# Antibody Fv mutations against a Hyphomicrobiales helix-turn-helix protein

The target is a helix-turn-helix domain-containing protein from Hyphomicrobiales.

Target sequence: METIKEWRTAKGYSLDEAGALIGISGVQWHRYETGARKVSALKVMQMEALTGISCRDLRPDMFASLCKKDCAA

Starting Fv, numbered sequentially along each chain (H: heavy, L: light; unprefixed residues are the target's): VH: EVQLVESGGGLVQPGGSLRLSCAASEFTLSSYVMSWVRQAPGKGLEWVSVIYNGGKTLYADSVKGRFTISRDNSKNTLYLQMNSLRAEDTGVYYCARGKSSALDYWGQGTLVTVSS VL: DIQMTQSPSSLSASVGDRVTITCQASQDIDESLNWYQQKPGKAPKLLIFDATSLQTGVPSRFSASGSGTDFTFTISSLQPEDIATYYCHQTFVLPLTFGQGTRLEIK

Predicted complex (target, then binder):
Amino acid sequence: METIKEWRTAKGYSLDEAGALIGISGVQWHRYETGARKVSALKVMQMEALTGISCRDLRPDMFASLCKKDCAA
Amino acid sequence: EVQLVESGGGLVQPGGSLRLSCAASEFTLSSYVMSWVRQAPGKGLEWVSVIYNGGKTLYADSVKGRFTISRDNSKNTLYLQMNSLRAEDTGVYYCARGKSSALDYWGQGTLVTVSS
Amino acid sequence: DIQMTQSPSSLSASVGDRVTITCQASQDIDESLNWYQQKPGKAPKLLIFDATSLQTGVPSRFSASGSGTDFTFTISSLQPEDIATYYCHQTFVLPLTFGQGTRLEIK
Repeated sequence: METIKEWRTAKGYSLDEAGALIGISGVQWHRYETGARKVSALKVMQMEALTGISCRDLRPDMFASLCKKDCAA
Repeated sequence: EVQLVESGGGLVQPGGSLRLSCAASEFTLSSYVMSWVRQAPGKGLEWVSVIYNGGKTLYADSVKGRFTISRDNSKNTLYLQMNSLRAEDTGVYYCARGKSSALDYWGQGTLVTVSS
Repeated sequence: DIQMTQSPSSLSASVGDRVTITCQASQDIDESLNWYQQKPGKAPKLLIFDATSLQTGVPSRFSASGSGTDFTFTISSLQPEDIATYYCHQTFVLPLTFGQGTRLEIK
């Protein structure tokens, strides 16, 4: 279930529509989907809040050792 | 246009406390990641703290346990409570808005001087 | 923590010169690198975000490139108003860290 692309397509959003939800371009959103760009430390919790995809899955290098509730509000 | 206005700086003795305020206009502060960044006189920039739009807060190790970032959404204002101040906390404190992967808008700063 | 090292620490150049500043990260930071201009007594101003993207309203003489650990910032033709200190800033991981700055002067 949990890729950024799967979330977007399940919602029926275009790349531009999805990017607009967090203030980025559709091109940047596409790069997150393909792994060409990783979500920055400034955006990671906004992306989790929007998509439900855990910050540990978005940025395992930063959060792999944390319990799940450290990524939630 | 977007504005961030810091206030609350001043002269304080070591061990003292100050509360900085950052009033935001032309945007809803709680919709963005907000950060404090400081600059010692004649020195570079140092990140201090961040508050995410969901409310989670994180701090630089140098201030952890002494500083608290918070916000009041009804006043559209960001705060930094600074306790147990040390001489090395002296500097200009900027509040900044996080958009995308960058701090895209900064206030003009407020000076904090910690001196005997 | 990721250390950001800028080179040079200061430089003097003439109006019209091409100016290049580099920034090296101690670890791979992907493209999460931003460039700021700070004039004396003023707050930093964002010029470049995501390693290469020009912020709205910033003149086209400013540009940047790089990814991973090595980043370059360029002013193609130096203007008198470009006197400032320039900082790189990584936002890939906390703590967010800045380079030590490069002071640019007109000769």

All structures and changes in binding described here are predicted, and none has been measured.

## L:D30Q + L:V93S

L:D30, in CDR-L1, hydrogen-bonds to the backbone of target K38, while L:V93, in CDR-L3, rests against M62. What this pair does, basically, is give a large boost to predicted binding, so both mutations carry forward.

L:Q30 keeps the backbone bond and lies along R37 and K38. L:S93 stays against M62 and adds a hydrogen bond to R59. Nearby, L:F92 gains a backbone bond with A41, although a few contacts elsewhere fade, including the bond from H:S101 to R37. Glutamine's longer reach may suit this target loop, but the two mutations can't be credited separately.

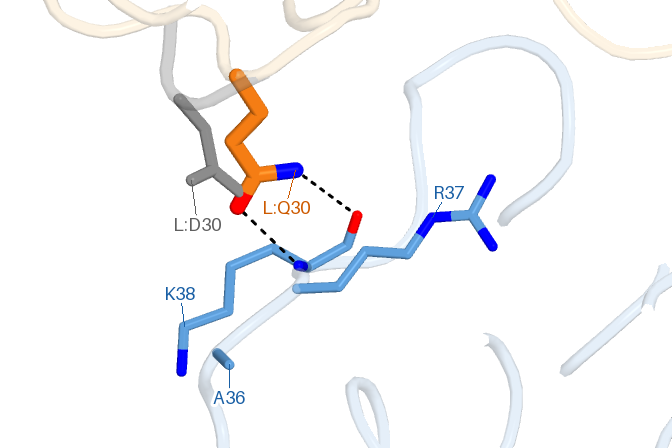
L:D30Q beside target A36, R37 and K38, with the old side chain in gray, the new one in orange and the target's residues in blue. Throughout, dashed lines are the polar contacts of just the one model drawn; a bond that most other predictions lack is treated as absent in the text.

## L:S32Y

L:S32, also in CDR-L1, only grazes target S40. This variant is predicted to bind more tightly than the best design so far, and the tyrosine stays.

L:Y32 lies against K38 and S40 and hydrogen-bonds to R37 and the K38 backbone. L:Q30 also picks up a bond to the A36 backbone. The likely explanation is that the ring fills space serine leaves empty while putting a hydroxyl within reach of polar partners.

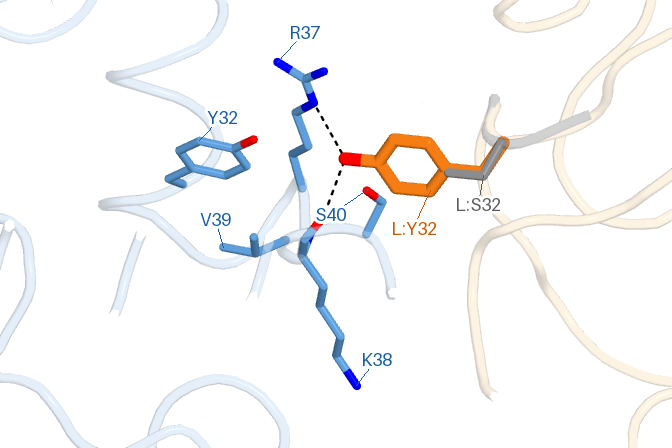
L:S32Y with the target loop from R37 to S40.

## H:S101K

H:S101, in CDR-H3, hydrogen-bonds to target S40. With lysine there, the modelled binder holds on more loosely than the best design so far, so serine remains.

The S40 bond disappears and the lysine's positive charge sits close to R37. Repulsion plus a lost bond is a plausible cause, and a new salt bridge from L:D50 to R37 apparently can't compensate.

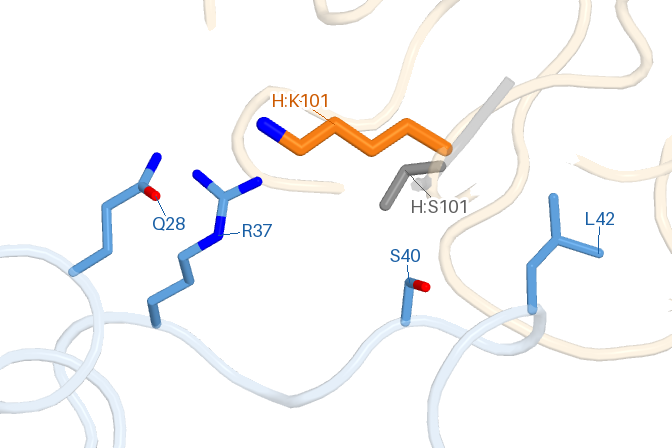
H:S101K near target Q28, R37, S40 and L42.

## H:K56R

H:K56, in CDR-H2, leans on target M45 and hydrogen-bonds to the D70 backbone. Relative to the best design so far, arginine leaves the predicted association about the same, and it isn't adopted.

H:R56 keeps the M45 contact but not the D70 bond. That suggests the bond is worth little and either long, basic side chain can cover the methionine.

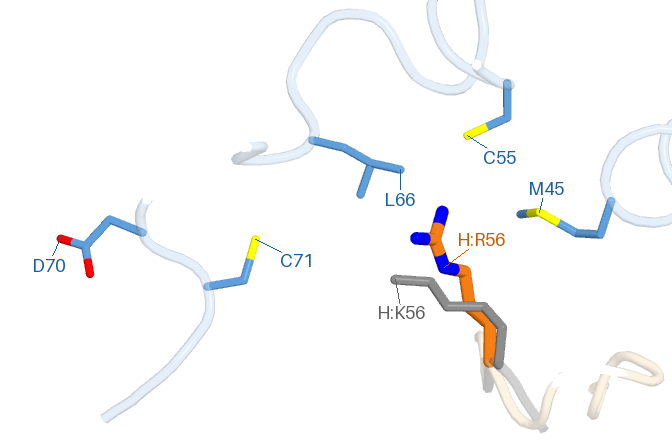
H:K56R with target M45, L66, D70 and C71.

## H:K56L + L:Y32L

Here leucine replaces both H:K56, which touches M45 and D70, and L:Y32, which bonds to R37 and K38 and covers S40. The net effect is a steep drop in predicted binding, and neither mutation is kept.

H:L56 merely brushes M45, F63 and L66. L:L32 retains only the S40 contact, since leucine has no side-chain group for hydrogen bonding. The surroundings shift too: H:Y52 trades L42 for V44, and H:S101 lets go of S40. Losing the tyrosine probably matters, given what it added on its own, but the heavy-chain mutation may share the blame.

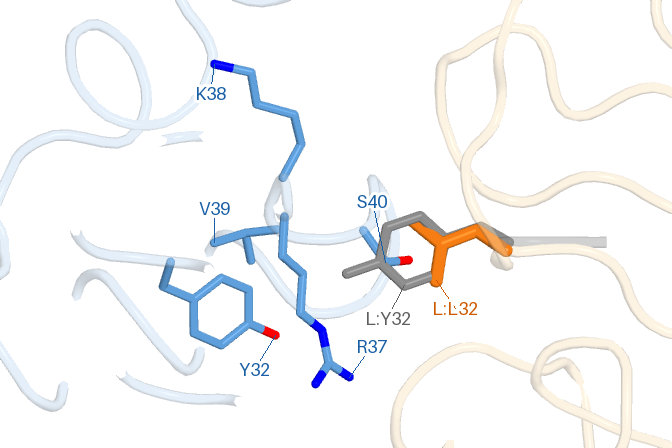
L:Y32L against target R37, K38, V39 and S40.

## L:E31D + L:Y32R + L:F92I

L:E31 forms salt bridges with target R31 and R37, and its neighbour L:Y32 grips the R37–S40 loop. L:F92 lies against K38 and R59, with its backbone bonded to A41 and R59. This variant is likely a far looser binder than the best design so far and is set aside.

The shorter L:D31 reaches R37 but not R31. L:R32 keeps the K38 backbone bond while bringing a positive charge next to R37. L:I92 preserves the backbone bonds but loses the side-chain contact with R59. Any of these could hurt, and the charge clash echoes H:S101K.

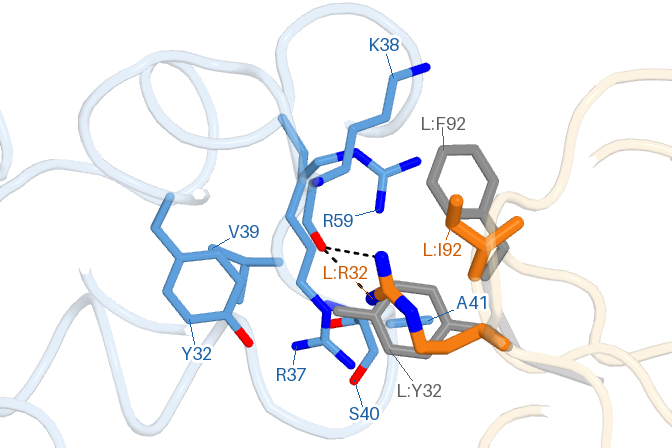
L:F92I and L:Y32R with target R37, K38, S40, A41 and R59.

## H:S100N

H:S100, in CDR-H3, makes only glancing contact with target L42 and K43. After the mutation, the binder is expected to hold on about as tightly as the best design so far, which stays unchanged.

H:N100 does hydrogen-bond to K43. Perhaps a bond to a flexible lysine gains little over the bonds both groups could make with water.

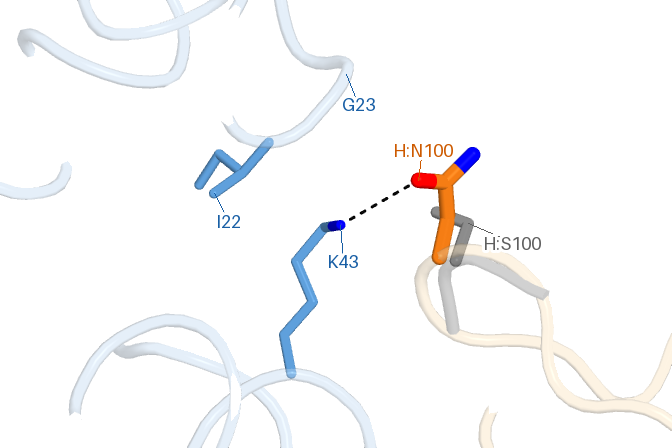
H:S100N near target I22, G23 and K43.

## H:L58F + L:E31P + L:Y32L

H:L58, in CDR-H2, touches target F63. L:E31 pairs with R31 and R37, and L:Y32 bonds to R37 and K38. Relative to the best design so far, the combination weakens the computed association, so it goes no further.

H:F58 spreads across M45, F63, L66 and D70. However, L:P31 touches R37 without any salt bridge, and L:L32 again contacts only S40. The extra hydrophobic contact seemingly can't pay for the polar interactions lost from CDR-L1, though phenylalanine's own effect is unknown.

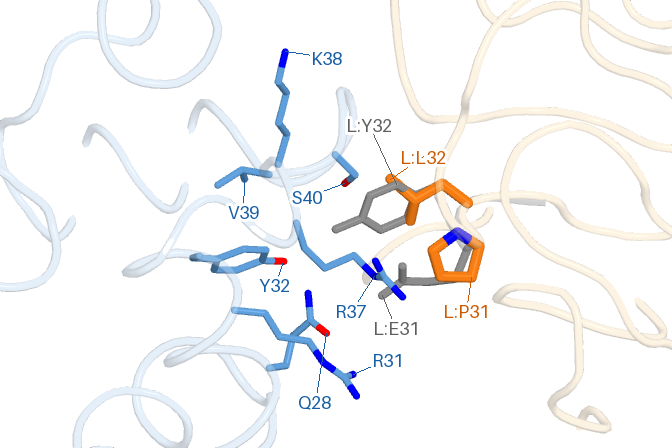
L:Y32L and L:E31P with target R31, R37, K38 and S40.

## H:A102V + L:F92E + L:S93N

H:A102, in CDR-H3, sits at the fringe of target L42. L:F92 covers K38 and R59, and L:S93 bonds to R59 while touching M62. Together, these mutations cut predicted binding sharply, and all are discarded.

H:V102 still hardly reaches L42, and L:N93 keeps M62 but loses the R59 bond. L:E92 gains a salt bridge to R59, yet sits near the negative D61 and gives up both the ring's packing and the A41 backbone bond. Position 92 looks the likeliest culprit: a salt bridge can be a poor trade when another acid is next door.

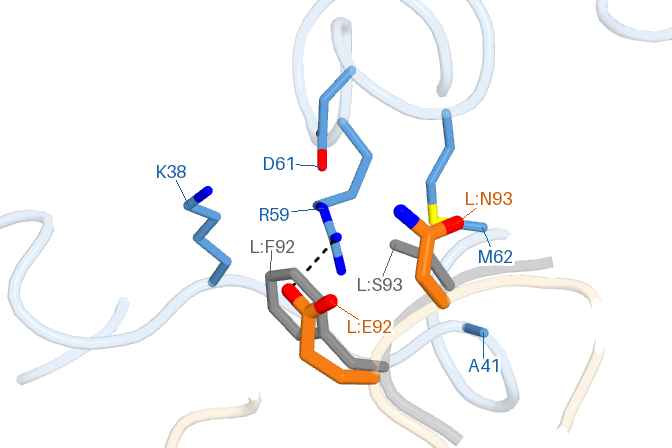
L:F92E and L:S93N with target K38, A41, R59, D61 and M62.

## H:Y52I + H:S100V

H:Y52, in CDR-H2, hydrogen-bonds to the target A41 backbone and nestles against L42 and M45. H:S100 skims L42 and K43. The prediction is a looser binder than the best design so far, so neither mutation carries forward.

H:I52 keeps only M45. H:V100 gains contact with I24 and K43 and a backbone bond to S40, while H:S101 loses its own S40 bond. The missing tyrosine plausibly outweighs those gains, since isoleucine has neither its reach nor its hydroxyl.

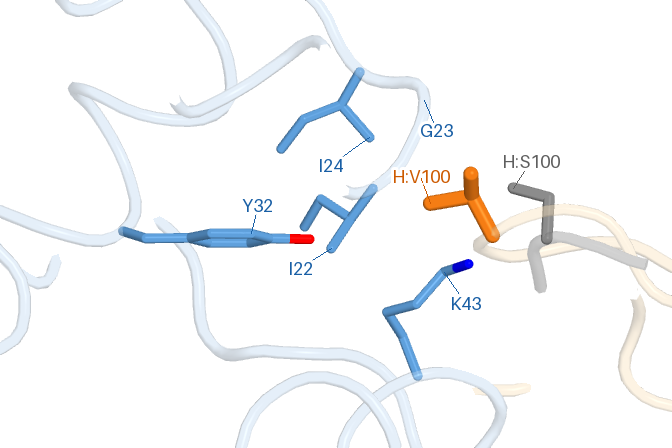
H:S100V among target I22, G23, I24, Y32 and K43.

## H:Y52I + L:L94Q

The same replacement of H:Y52, which contacts A41, L42 and M45, now comes with a mutation of L:L94, which touches A41 and M62 from CDR-L3. In the model, the binder holds on far more loosely than the best design so far, and the pair is dropped.

H:I52 again touches just M45, and L:Q94 just M62. Both positions release A41, which may explain the size of the loss despite new contacts from H:K56 to D70 and C71.

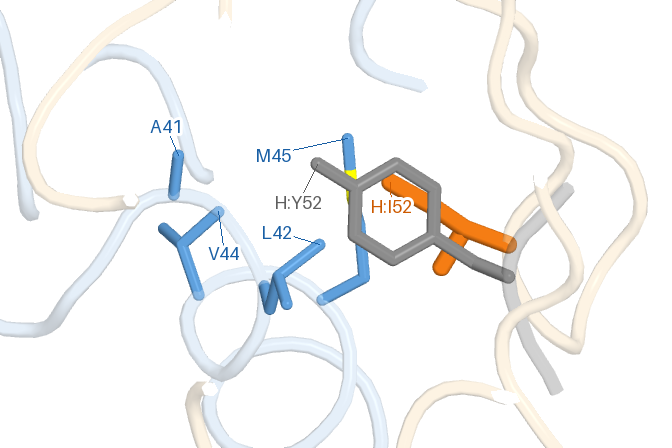
H:Y52I beside target A41, L42, V44 and M45.

## H:Y52L + L:L96Q

This time leucine takes the place of H:Y52 at A41, L42 and M45, and glutamine replaces L:L96, a CDR-L3 residue lightly touching A41 and L42. The predicted association is greatly weakened, so the best design so far stands.

Like isoleucine, H:L52 retains only M45. L:Q96 puts a polar amide at the edge of the hydrophobic L42. Every variant lacking H:Y52 is predicted to bind more weakly, which points to the tyrosine, although it is never mutated alone.

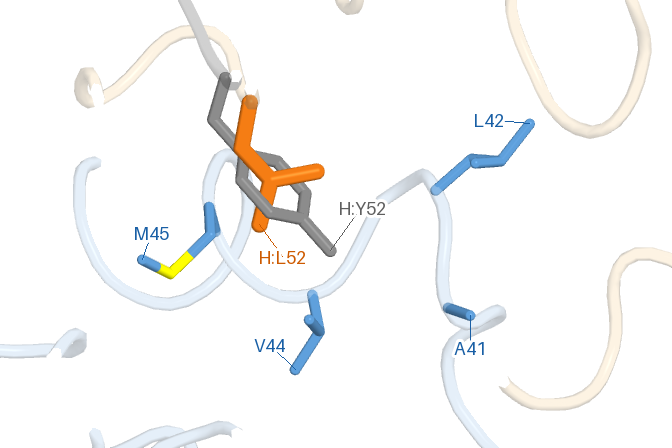
H:Y52L beside target A41, L42, V44 and M45.

## L:E31Y + L:L96W

Large aromatics replace L:E31, the salt-bridge partner of R31 and R37, and L:L96, which borders A41 and L42. Predicted binding falls a long way, and neither is retained.

The modelled complex is too uncertain to assign new contacts. Crowding by the rings is conceivable, but there is no dependable structure to explain the result.

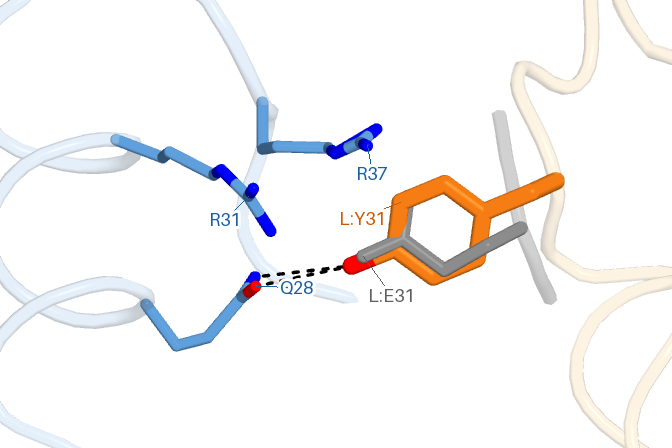
L:E31Y with target R31, R37 and Q28.

## H:N53Q + H:S101D + L:E31T

H:N53, in CDR-H2, has no consistent target contact at this stage. H:S101 bonds to S40, and L:E31 pairs with R31 and R37. This variant is likely a tighter binder than the best design so far, and all three mutations carry forward.

H:Q53 reaches Q46 and hydrogen-bonds to it. H:D101 keeps the S40 bond and adds salt bridges to R37 and K43. L:T31 gives up its salt bridges but hydrogen-bonds to R37, which now also pairs with L:D50. No mutation is isolated here, but an acid suiting position 101 fits the earlier result with lysine. A charge at L:31 is evidently dispensable in this setting.

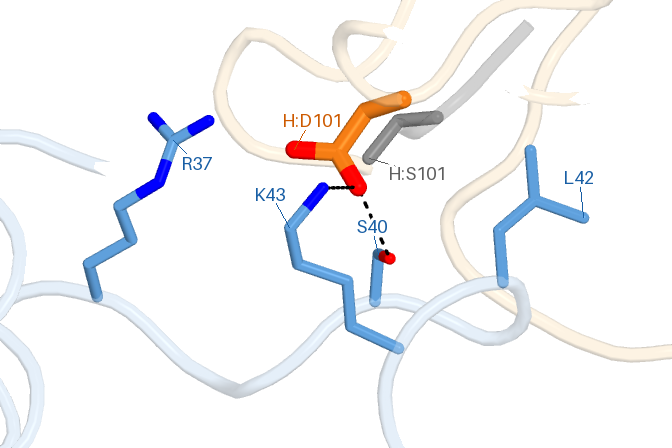
H:S101D with target R37, S40, L42 and K43.

## L:S93A

L:S93 hydrogen-bonds to target R59 and touches M62. With alanine, the binder is predicted to hold on about as tightly as the best design so far, so serine stays.

L:A93 keeps M62 and loses the R59 bond. That bond therefore seems to contribute little, and it is probably not the main source of the first variant's gain.

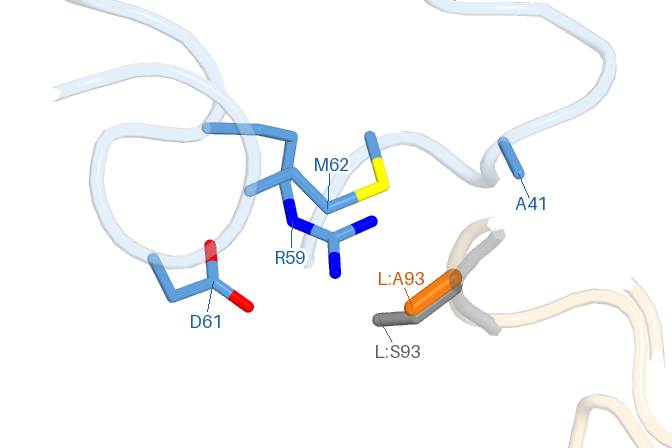
L:S93A near target A41, R59, D61 and M62.

## The resulting design

The best design overall carries H:N53Q + H:S101D + L:D30Q + L:E31T + L:S32Y + L:V93S. It is predicted to bind far better than the starting Fv, with a confidently modelled interface.

Final sequence: VH: EVQLVESGGGLVQPGGSLRLSCAASEFTLSSYVMSWVRQAPGKGLEWVSVIYQGGKTLYADSVKGRFTISRDNSKNTLYLQMNSLRAEDTGVYYCARGKSDALDYWGQGTLVTVSS VL: DIQMTQSPSSLSASVGDRVTITCQASQDIQTYLNWYQQKPGKAPKLLIFDATSLQTGVPSRFSASGSGTDFTFTISSLQPEDIATYYCHQTFSLPLTFGQGTRLEIK

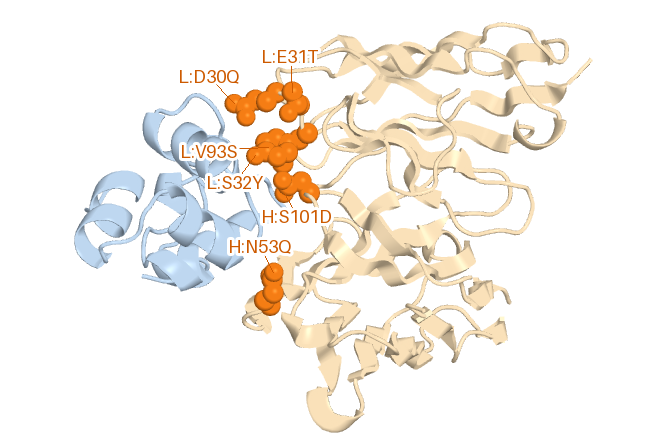
The whole final complex, with the target in pale blue, the binder in pale orange and the side chains that differ from the start as orange spheres.

## What this target wants from a binder

Around the target's basic R37–K43 stretch, the predictions favor hydrogen-bonding side chains and well-placed acids. Tyrosine at L:32 has the clearest support. Aspartate at H:101, glutamine at L:30 and threonine at L:31 belong to favored combinations, with L:D50 supplying another partner for R37. Positive charge at H:101 or L:32 is best avoided.

Around A41, L42 and M45, the predictions favor keeping tyrosine at H:52 and leucine at L:94 and L:96, with glutamine at H:53 reaching Q46. They also favor phenylalanine at L:92 over isoleucine, or over an acid that would sit near D61. These preferences all come from combined mutations, so they are less certain.

There is more freedom at H:56 (lysine or arginine), H:100 (serine or asparagine) and L:93 (serine or alanine), where gaining or losing a hydrogen bond hardly changes predicted binding. The computed results argue most consistently against replacing the tyrosines at H:52 and L:32, which combine packing with hydrogen bonds to the target backbone.